The surface this antibody Fv covers lies toward the C-terminal end of endonuclease III from Halanaerobium. It is made of helical stretches, neighbouring loops and the chain's tail, and it mixes charged side chains with hydrophobic ones.

The target sequence: MKVYPNGGVYILKIKLEKAKSIEIGALGQNDFAAGYYFYAGTAQRNLEARIKRHYSSEKKLHWHIDYLLTQAELESDFVFELPSEGECFLAQTLKDNGGSMPIAGFGASDCSCSSHLIYFSLSRGKTVVEELLNNKDLAAEFDSF

The starting binder: VH: EVQLVESGGGLVQPKGSLKLSCAASGFTFSKHAMNWVRQAPGKGLEWVARIRSKQLFYVTYYADSVKDRFTISRDDSQSMLYLQMNNLKTEDTAMYYCVRESFDYWGQGTSVTVSS VL: DIQMTQSPASLSASVGETVTITCRASGNVYKPRAWFQQKQGKSPQLLVYNGYNLNDGVPSRFSGSGSGTQYSLKINSLQPEDFGSYYCQHQFQNQITFGGGTKLEIK

Backbone model:
């Protein structure tokens, strides 16, 4: 049974098996390629409740991520005990290591990142976060050592 | 070669103050969080404090045993880590180690003795 | 609060033997354990990070394993230089905690 810290930064690992066109609230209709989507978010309090909400199908659609999660599988989450600034740091790290940001403005209203949703192909995305965490220096920056 | 060299230890009376220093070299200091870890004579390791990198805004964390008495700080321009210790107690007697973020490099330590 | 117990506290073994040291937590903190060696009079040295990755220069006779609440450090074919103290480490709630230590002595 996983024990969550009280607050931190998280990455949601989301699988989209087949390409789809999805309406993302005010961002409108967007085309999503098949693959893995990683969403960077933060909750500096009540982190467990936040994560459980993302897994729940019984929620009012409010955030961009809510719309995507109605159409794609939330496979797992990664949690890091970082301050809120770590959210953009993790998003940029994924981009710098082969990800792309196909939907501008996704979940990124409060930071300099263009998007907090990072895409990888099905093959690459399956293990990319785990591979990054095996790098000693990157794992330390993710507070996962 | 990464090197961490602590200094500033010594003998001090209870309720006294002491400031420890750690000179770092051989890596980009500003990109790494840093820690202080201590070890009382004949005892195990105890983490004391951490200060995050410049990218994470130098956020600090403390063990409960030292909170509000100790202050960790850094000067990236000089590659220096500090530990200001106030209101010292006999249980603060230990070897104090400067430790890099991933705990992969440790200094040789500086000895602090708090005794009446 | 997550409690952590390292066992055994002390261990006597001969050169060539295989030993196992265990680090157990009262709950799954989602983070793997790191392992450290400290020889008498010296600073600790990192052996294993992220539960099973050997730090640079650590001999392959050392291995880390485990998941969830329990991790172990195994030392195959003990060598004279392996005697000393061993500590596990984890992090939770922005606190870093070391196990109580295991003193490994020559029999």
């Amino acid at each position: 049974m996983k024990v969550y810290p009280n607050g931190g930064v998280y990455i949601l690992k989301i699988k989209l098996e087949k390409a789809k066109s999805i309406e993302i609230g005010a961002l409108g209709q967007n085309d999503f390629a098949a693959g893995y989507y990683f969403y960077a978010g933060t909750a500096q309090r009540n982190l467990e409740a936040r994560i459980k909400r993302h897994y729940s199908s019984e929620k009012k659609l409010h955030w961009h991520i809510d719309y995507l999660l109605t159409q794609a599988e939330l496979e797992s989450d990664f949690v890091f005990e970082l301050p809120s600034e770590g959210e953009c740091f993790l998003a940029q790290t994924l981009k710098d290591n082969g990800g792309s940001m196909p939907i501008a403005g996704f979940g990124a209203s409060d930071c300099s990142c263009s998007s907090h949703l990072i895409y990888f192909s099905l093959s690459r995305g399956k293990t990319v976060v785990e591979e990054l965490l095996n790098n000693k220096d990157l794992a330390a920056e993710f507070d996962s050592f | 070669e990464v090197q961490l060299v602590e200094s500033g230890g010594g003998l001090v009376q209870p309720k006294g103050s002491l400031k420890l220093s750690c000179a770092a070299s051989g890596f980009t200091f500003s990109k790494h969080a840093m820690n202080w870890v201590r070890q009382a004579p004949g005892k195990g390791l105890e983490w004391v404090a951490r200060i995050r990198s410049k990218q994470l805004f130098y956020v600090t964390y403390y063990a409960d045993s030292v909170k509000d008495r100790f202050t960790i700080s850094r000067d990236d321009s000089q590659s220096m880590l500090y530990l200001q210790m106030n209101n010292l107690k006999t249980e603060d007697t230990a070897m104090y180690y400067c430790v890099r973020e991933s705990f992969d490099y440790w200094g040789q330590g500086t000895s602090v003795t708090v005794s009446s | 609060d997550i409690q952590m117990t390292q066992s055994p506290a002390s261990l006597s073994a001969s050169v060539g033997e295989t030993v196992t040291i265990t680090c157990r937590a009262s709950g799954n903190v989602y983070k793997p354990r790191a392992w450290f060696q400290q020889k008498q009079g010296k600073s600790p040295q990192l052996l294993v990070y992220n539960g099973y990755n050997l730090n640079d220069g650590v001999p392959s006779r050392f291995s880390g394993s485990g998941s969830g609440t329990q991790y172990s450090l195994k030392i195959n074919s003990l060598q004279p230089e392996d005697f000393g103290s061993y500590y596990c480490q984890h992090q939770f709630q922005n606190q870093i905690t070391f196990g109580g230590g295991t003193k490994l002595e020559i029999k």

Every structure here is a prediction, and every verdict on binding is inferred from those structures, with nothing measured. Binder residues carry a VH or VL label, unlabelled residues belong to the target, and numbering runs sequentially along each chain. Each candidate adds mutations to the running best, which begins as the starting binder.

What do VH K31S and VL Q93R do to affinity for the target? They are predicted to reduce it sharply. VH K31 in CDR-H1 only grazes E141, while VL Q93 in CDR-L3 rests against P5 and hydrogen-bonds to E81 through its backbone. The candidate cannot be placed reliably on the target, so there are no new contacts to explain the loss.

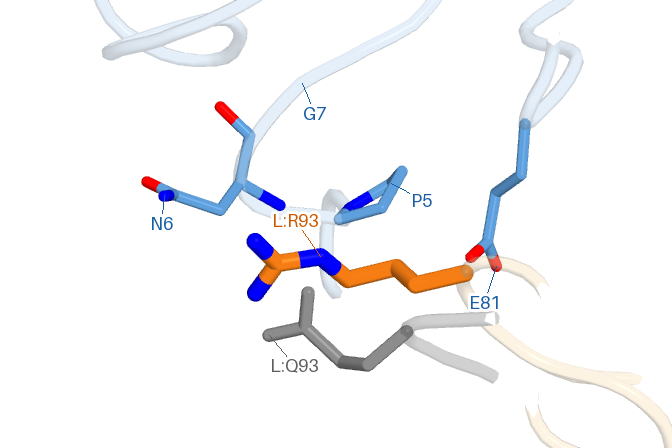
VL Q93R, laid onto the earlier pose near target P5, N6, G7 and E81, with the old side chain gray, the new one orange and the target blue. Dashes in these pictures mark polar contacts in a single prediction; some don't hold up in repeat predictions, and the text doesn't count them.

Would VH R50Y with VH S53F, both in CDR-H2, make a stronger or a weaker binder? Neither; the prediction is about even, and the starting binder stays. VH R50 hardly reaches D143 at this stage, and tyrosine finds no lasting partner. VH 53 trades a faint touch on E141 for packing against F89, with no net benefit to the pair.

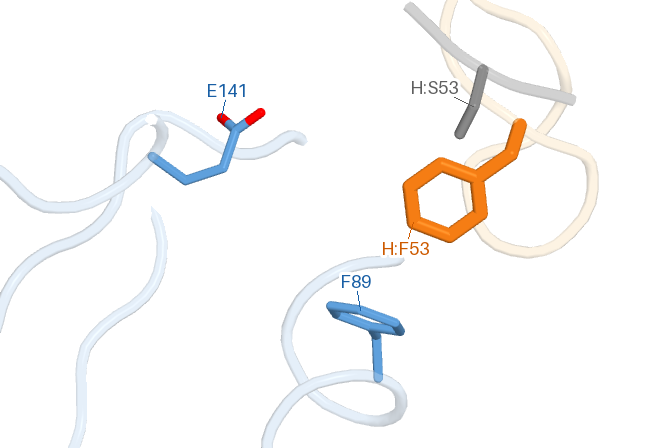
VH S53F with target F89 and E141.

If a candidate with VH F57A and VH S102P were built, would it beat the running best? Most likely, and by a wide predicted margin, so both mutations are carried forward. Alanine at VH 57 still meets E85, while VH 102 in CDR-H3 switches from F145 to K136. VH H32 now lies against A140, VH R52 and VH L56 reach P83, and VH E101 no longer crowds the like-charged E141. Less bulk and a stiffer loop may let the binder settle better, though neither mutation can be credited alone.

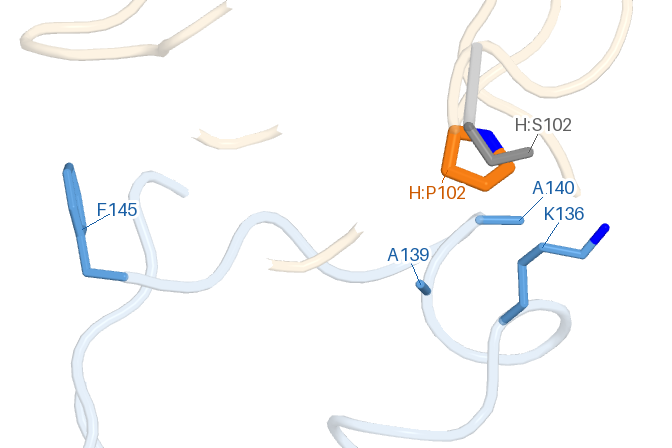
VH S102P with target K136, A139, A140 and F145.

True or false: with VH A33F, VH D104F and VL Y49Q, the binder no longer binds as well as the running best. True; it is predicted to bind far less well, and no dependable complex emerges. The mutations remove the salt bridge from VH D104 to K136 and the framework ring of VL Y49 that leans on the same lysine. They also put a bulky ring where VH A33 skims A140. Any of these could be responsible.

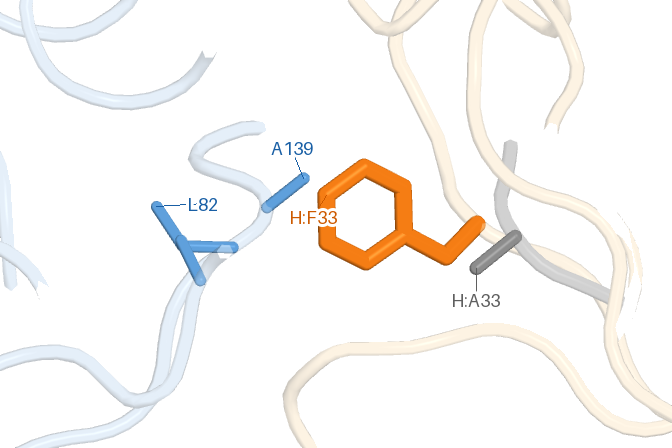
VH A33F with target L82 and A139.

Do VH D104Y and VL N94Q reduce binding? Yes, the prediction is weaker. Glutamine at VL 94 keeps the backbone hydrogen bond to E81. Tyrosine at VH 104 lies against K136 but cannot pair with its charge as aspartate does, which is the likelier cost. VL K31 also loses contact with F145.

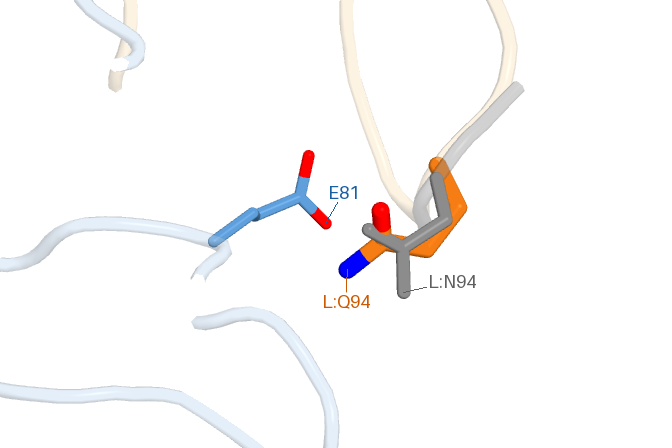
VL N94Q with target E81.

What happens to affinity with VH R50Q and VH P102A? The predicted affinity falls. In the running best, VH R50 now forms a salt bridge with D143, which neutral glutamine gives up. Alanine at VH 102 leaves K136 for F145, where the original serine sat, and the contacts gained with A140 by VH H32 and with P83 by VH R52 disappear. That hints at a role for the proline in seating the binder.

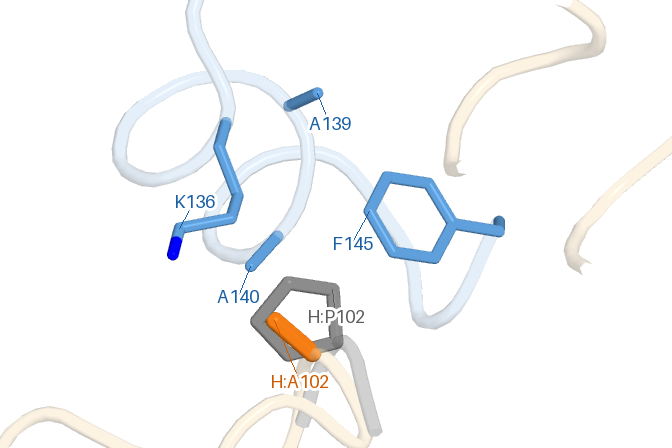
VH P102A with target K136, A139, A140 and F145.

Is a candidate with VH R50Y and VL N94L stronger or weaker? Weaker, the modelling suggests. Tyrosine forfeits the salt bridge to D143, leucine merely rests against E81 in place of a backbone hydrogen bond, and VL N55 lets go of K136. VH R50Y was tolerated earlier, perhaps because the arginine then had no salt bridge to lose.

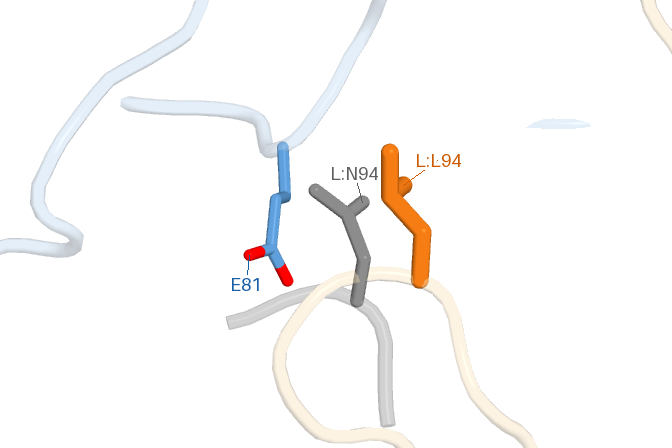
VL N94L with target E81.

Would VH R52L, VH L56W and VL N28L together beat the running best? Probably not; they are predicted to fall far short. Tryptophan extends the contacts of VH 56 from P83, E85 and F89 to L82 and G86, and leucine at VL 28 settles against V3. But VH 52 keeps only its contact with P83, losing a salt bridge to D143 and a hydrogen bond to the E81 backbone. Extra hydrophobic contact seems a poor exchange for that arginine.

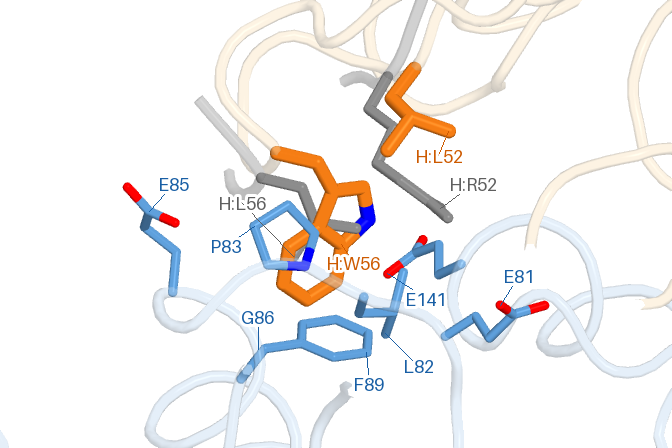
VH L56W and VH R52L with target E81, L82, P83, E85, G86, F89 and E141.

True or false: VH A33S, VL Y30S and VL Q91K leave the binder weaker than the running best. False; it is predicted to bind better, and all three join the running best. Serine at VH 33 hydrogen-bonds to E141 through backbone and side chain, where alanine only skimmed A140. VL 30 in CDR-L1 exchanges packing against F145 for a hydrogen bond to E81. VL 91, previously a marginal contact, now makes a salt bridge with D143 and a hydrogen bond to the A140 backbone. Each adds a donor suited to this acidic patch, so the gain may be shared.

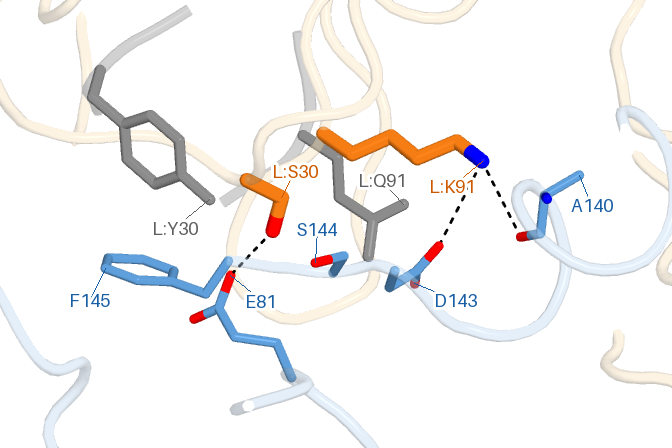
VL Y30S and VL Q91K, with the old binder laid onto the new pose, near target E81, A140, D143, S144 and F145.

Does pairing VH R50S with VH D104S reduce binding? Yes, heavily, according to the prediction. The short, neutral serines give up the salt bridges to D143 and K136, respectively. VH R100 picks up D137, VL R33 picks up D143, and some repulsion around VH E101 eases, but these apparently do not compensate.

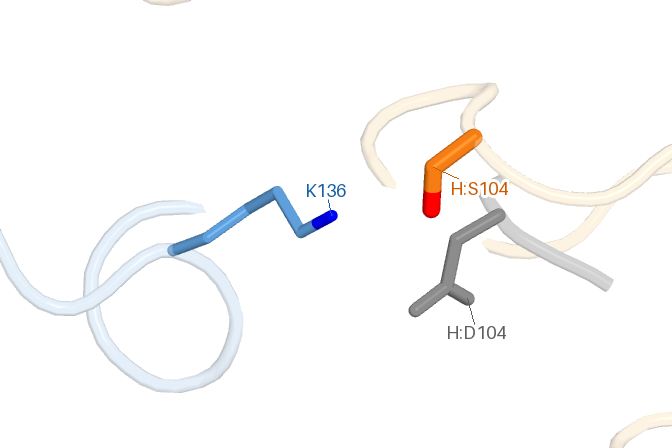
VH D104S with target K136.

How do VH R52L, VH S53R and VH L56R affect affinity? The predicted drop is large, and the binding arrangement becomes uncertain. In the running best, VH R52 bridges E141 and D143, VH S53 hydrogen-bonds to E141, and VH L56 nestles against L82 and F89. The mutations put a hydrophobic group by the acids and a charge by the hydrophobic patch, a plausible mismatch despite the added positive charge.

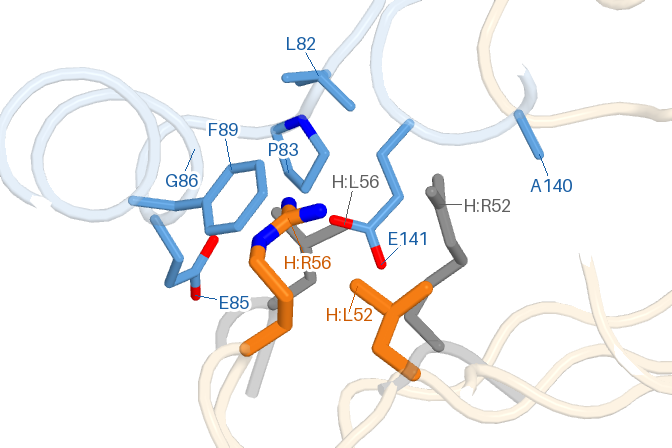
VH L56R and VH R52L with target L82, P83, E85, G86, F89, A140 and E141.

Would VH R50Y with VH L56M be stronger or weaker? Weaker, by prediction. Methionine spreads beyond L82 and F89 to P83, E85 and G86, while tyrosine only brushes D143. The binder shifts on the target, and VH S33 loses its hydrogen bonds to E141. Again, broader packing does not appear to repay lost polar contacts.

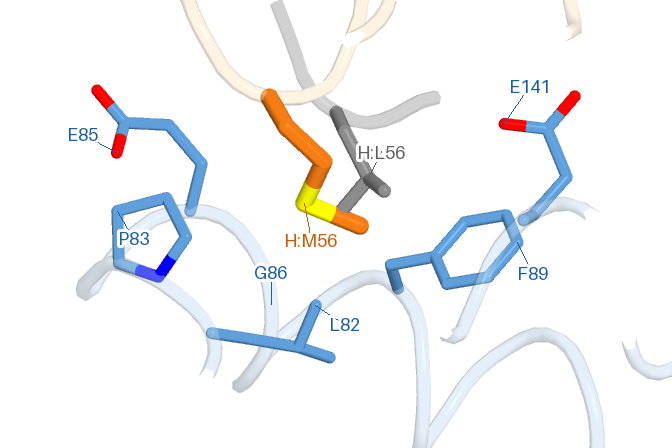
VH L56M with target L82, P83, E85, G86, F89 and E141.

Could a candidate with VH S33G, VH S53D and VL Q93R outdo the running best? Probably not; its computed binding is far poorer. Arginine at VL 93 preserves the backbone bond to E81, so suspicion falls on the VH changes. Both serines lose their hydrogen bonds to E141, and the aspartate sets a negative charge beside that glutamate.

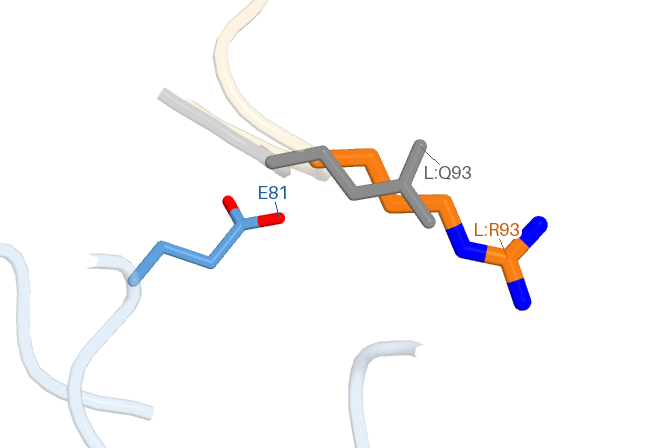
VL Q93R, with the old binder laid onto the new pose, near target E81.

True or false: with VH Q55P and VL N94G, binding falls below that of the running best. False; predicted binding improves, and this candidate becomes the running best. Proline keeps the contact between VH 55 and F89, and glycine sheds faint touches on E81, L82 and P83. Nearby, VH L56 gains E141 and VL P32 gains S144. The direct contacts explain little, though both mutations may help by reshaping their loops.

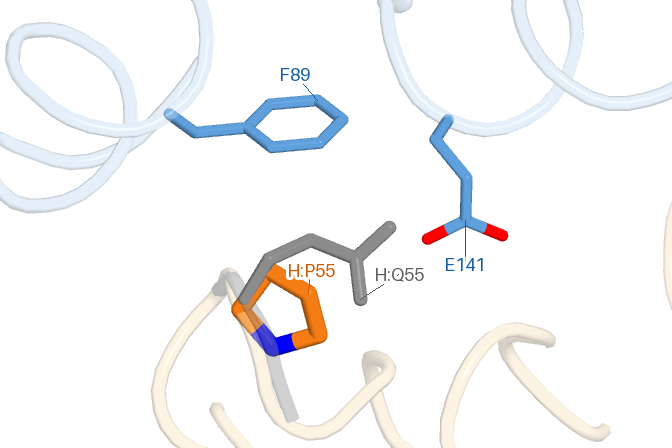
VH Q55P with target F89 and E141.

Do VH S33N and VH A57Y reduce binding? Yes, the modelled loss is large. Asparagine keeps the backbone hydrogen bond to E141 but not the side-chain one, and VH R52 loses its hold on E141 too. Tyrosine meets E85, as alanine already does. Larger side chains here may disturb the network around E141.

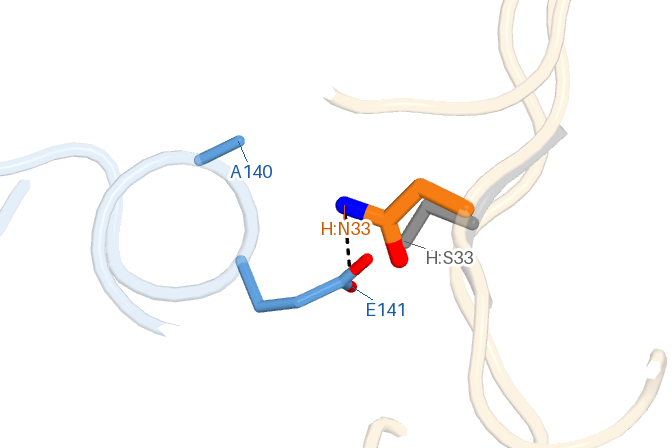
VH S33N with target A140 and E141.

What do VH P55R and VL Q93R do to affinity? They leave the prediction about where it is, so the running best stays. Arginine at VH 55 keeps F89, reaches Q92 and forms a salt bridge with D96, perhaps too exposed at the rim to be worth much. VL 93 retains its backbone bond to E81, which suggests VL Q93R need not be damaging in itself.

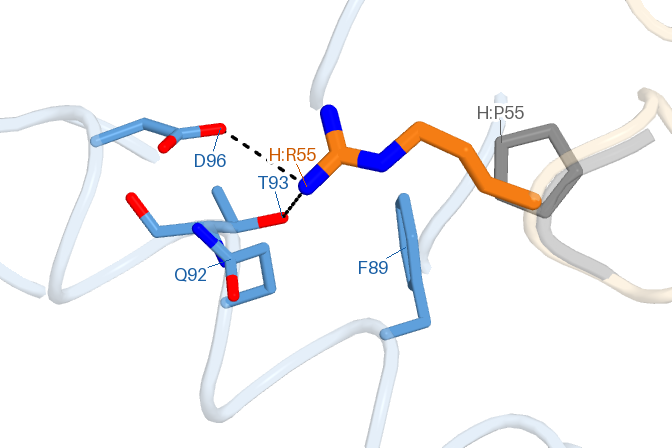
VH P55R with target F89, Q92, T93 and D96.

The best design overall carries VH A33S, VH Q55P, VH F57A and VH S102P, with VL Y30S, VL Q91K and VL N94G. It is predicted to bind far better than the start, with a confidently modelled interface.

Its sequence: VH: EVQLVESGGGLVQPKGSLKLSCAASGFTFSKHSMNWVRQAPGKGLEWVARIRSKPLAYVTYYADSVKDRFTISRDDSQSMLYLQMNNLKTEDTAMYYCVREPFDYWGQGTSVTVSS VL: DIQMTQSPASLSASVGETVTITCRASGNVSKPRAWFQQKQGKSPQLLVYNGYNLNDGVPSRFSGSGSGTQYSLKINSLQPEDFGSYYCQHKFQGQITFGGGTKLEIK

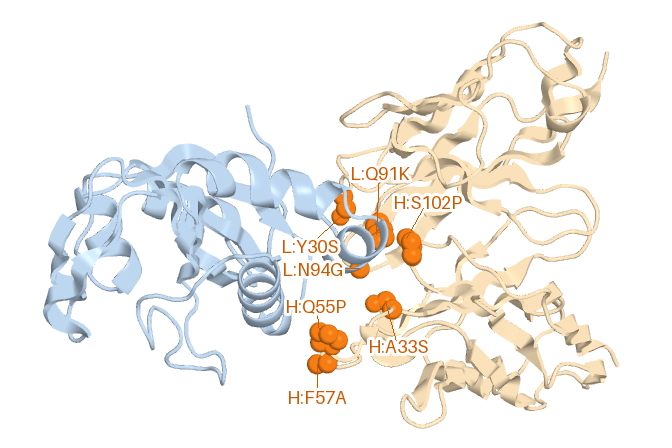
The final complex, with the target pale blue, the binder pale orange and the side chains that differ from the start as orange spheres.

So what does this target want? Above all, the predictions favor positive charges and hydrogen-bond donors facing its acids: VH R50, VH R52 and VL K91 at D143, VH R52 and the small VH S33 and VH S53 at E141, and VL S30 at E81. K136 calls for the opposite charge, supplied by VH D104, with VH P102 and VL Y49 alongside. The patch around L82, E85 and F89 suits the modest nonpolar side chains of VH P55, VH L56 and VH A57, while VL 94 does well as glycine.

The predictions discourage trading established salt bridges for hydrophobic bulk, enlarging VH 33 or VH 57, and adding an acid beside E141. Because every candidate combines mutations, these preferences are inferences, best supported where a pattern repeats, as at VH 50, VH 52 and VH 104.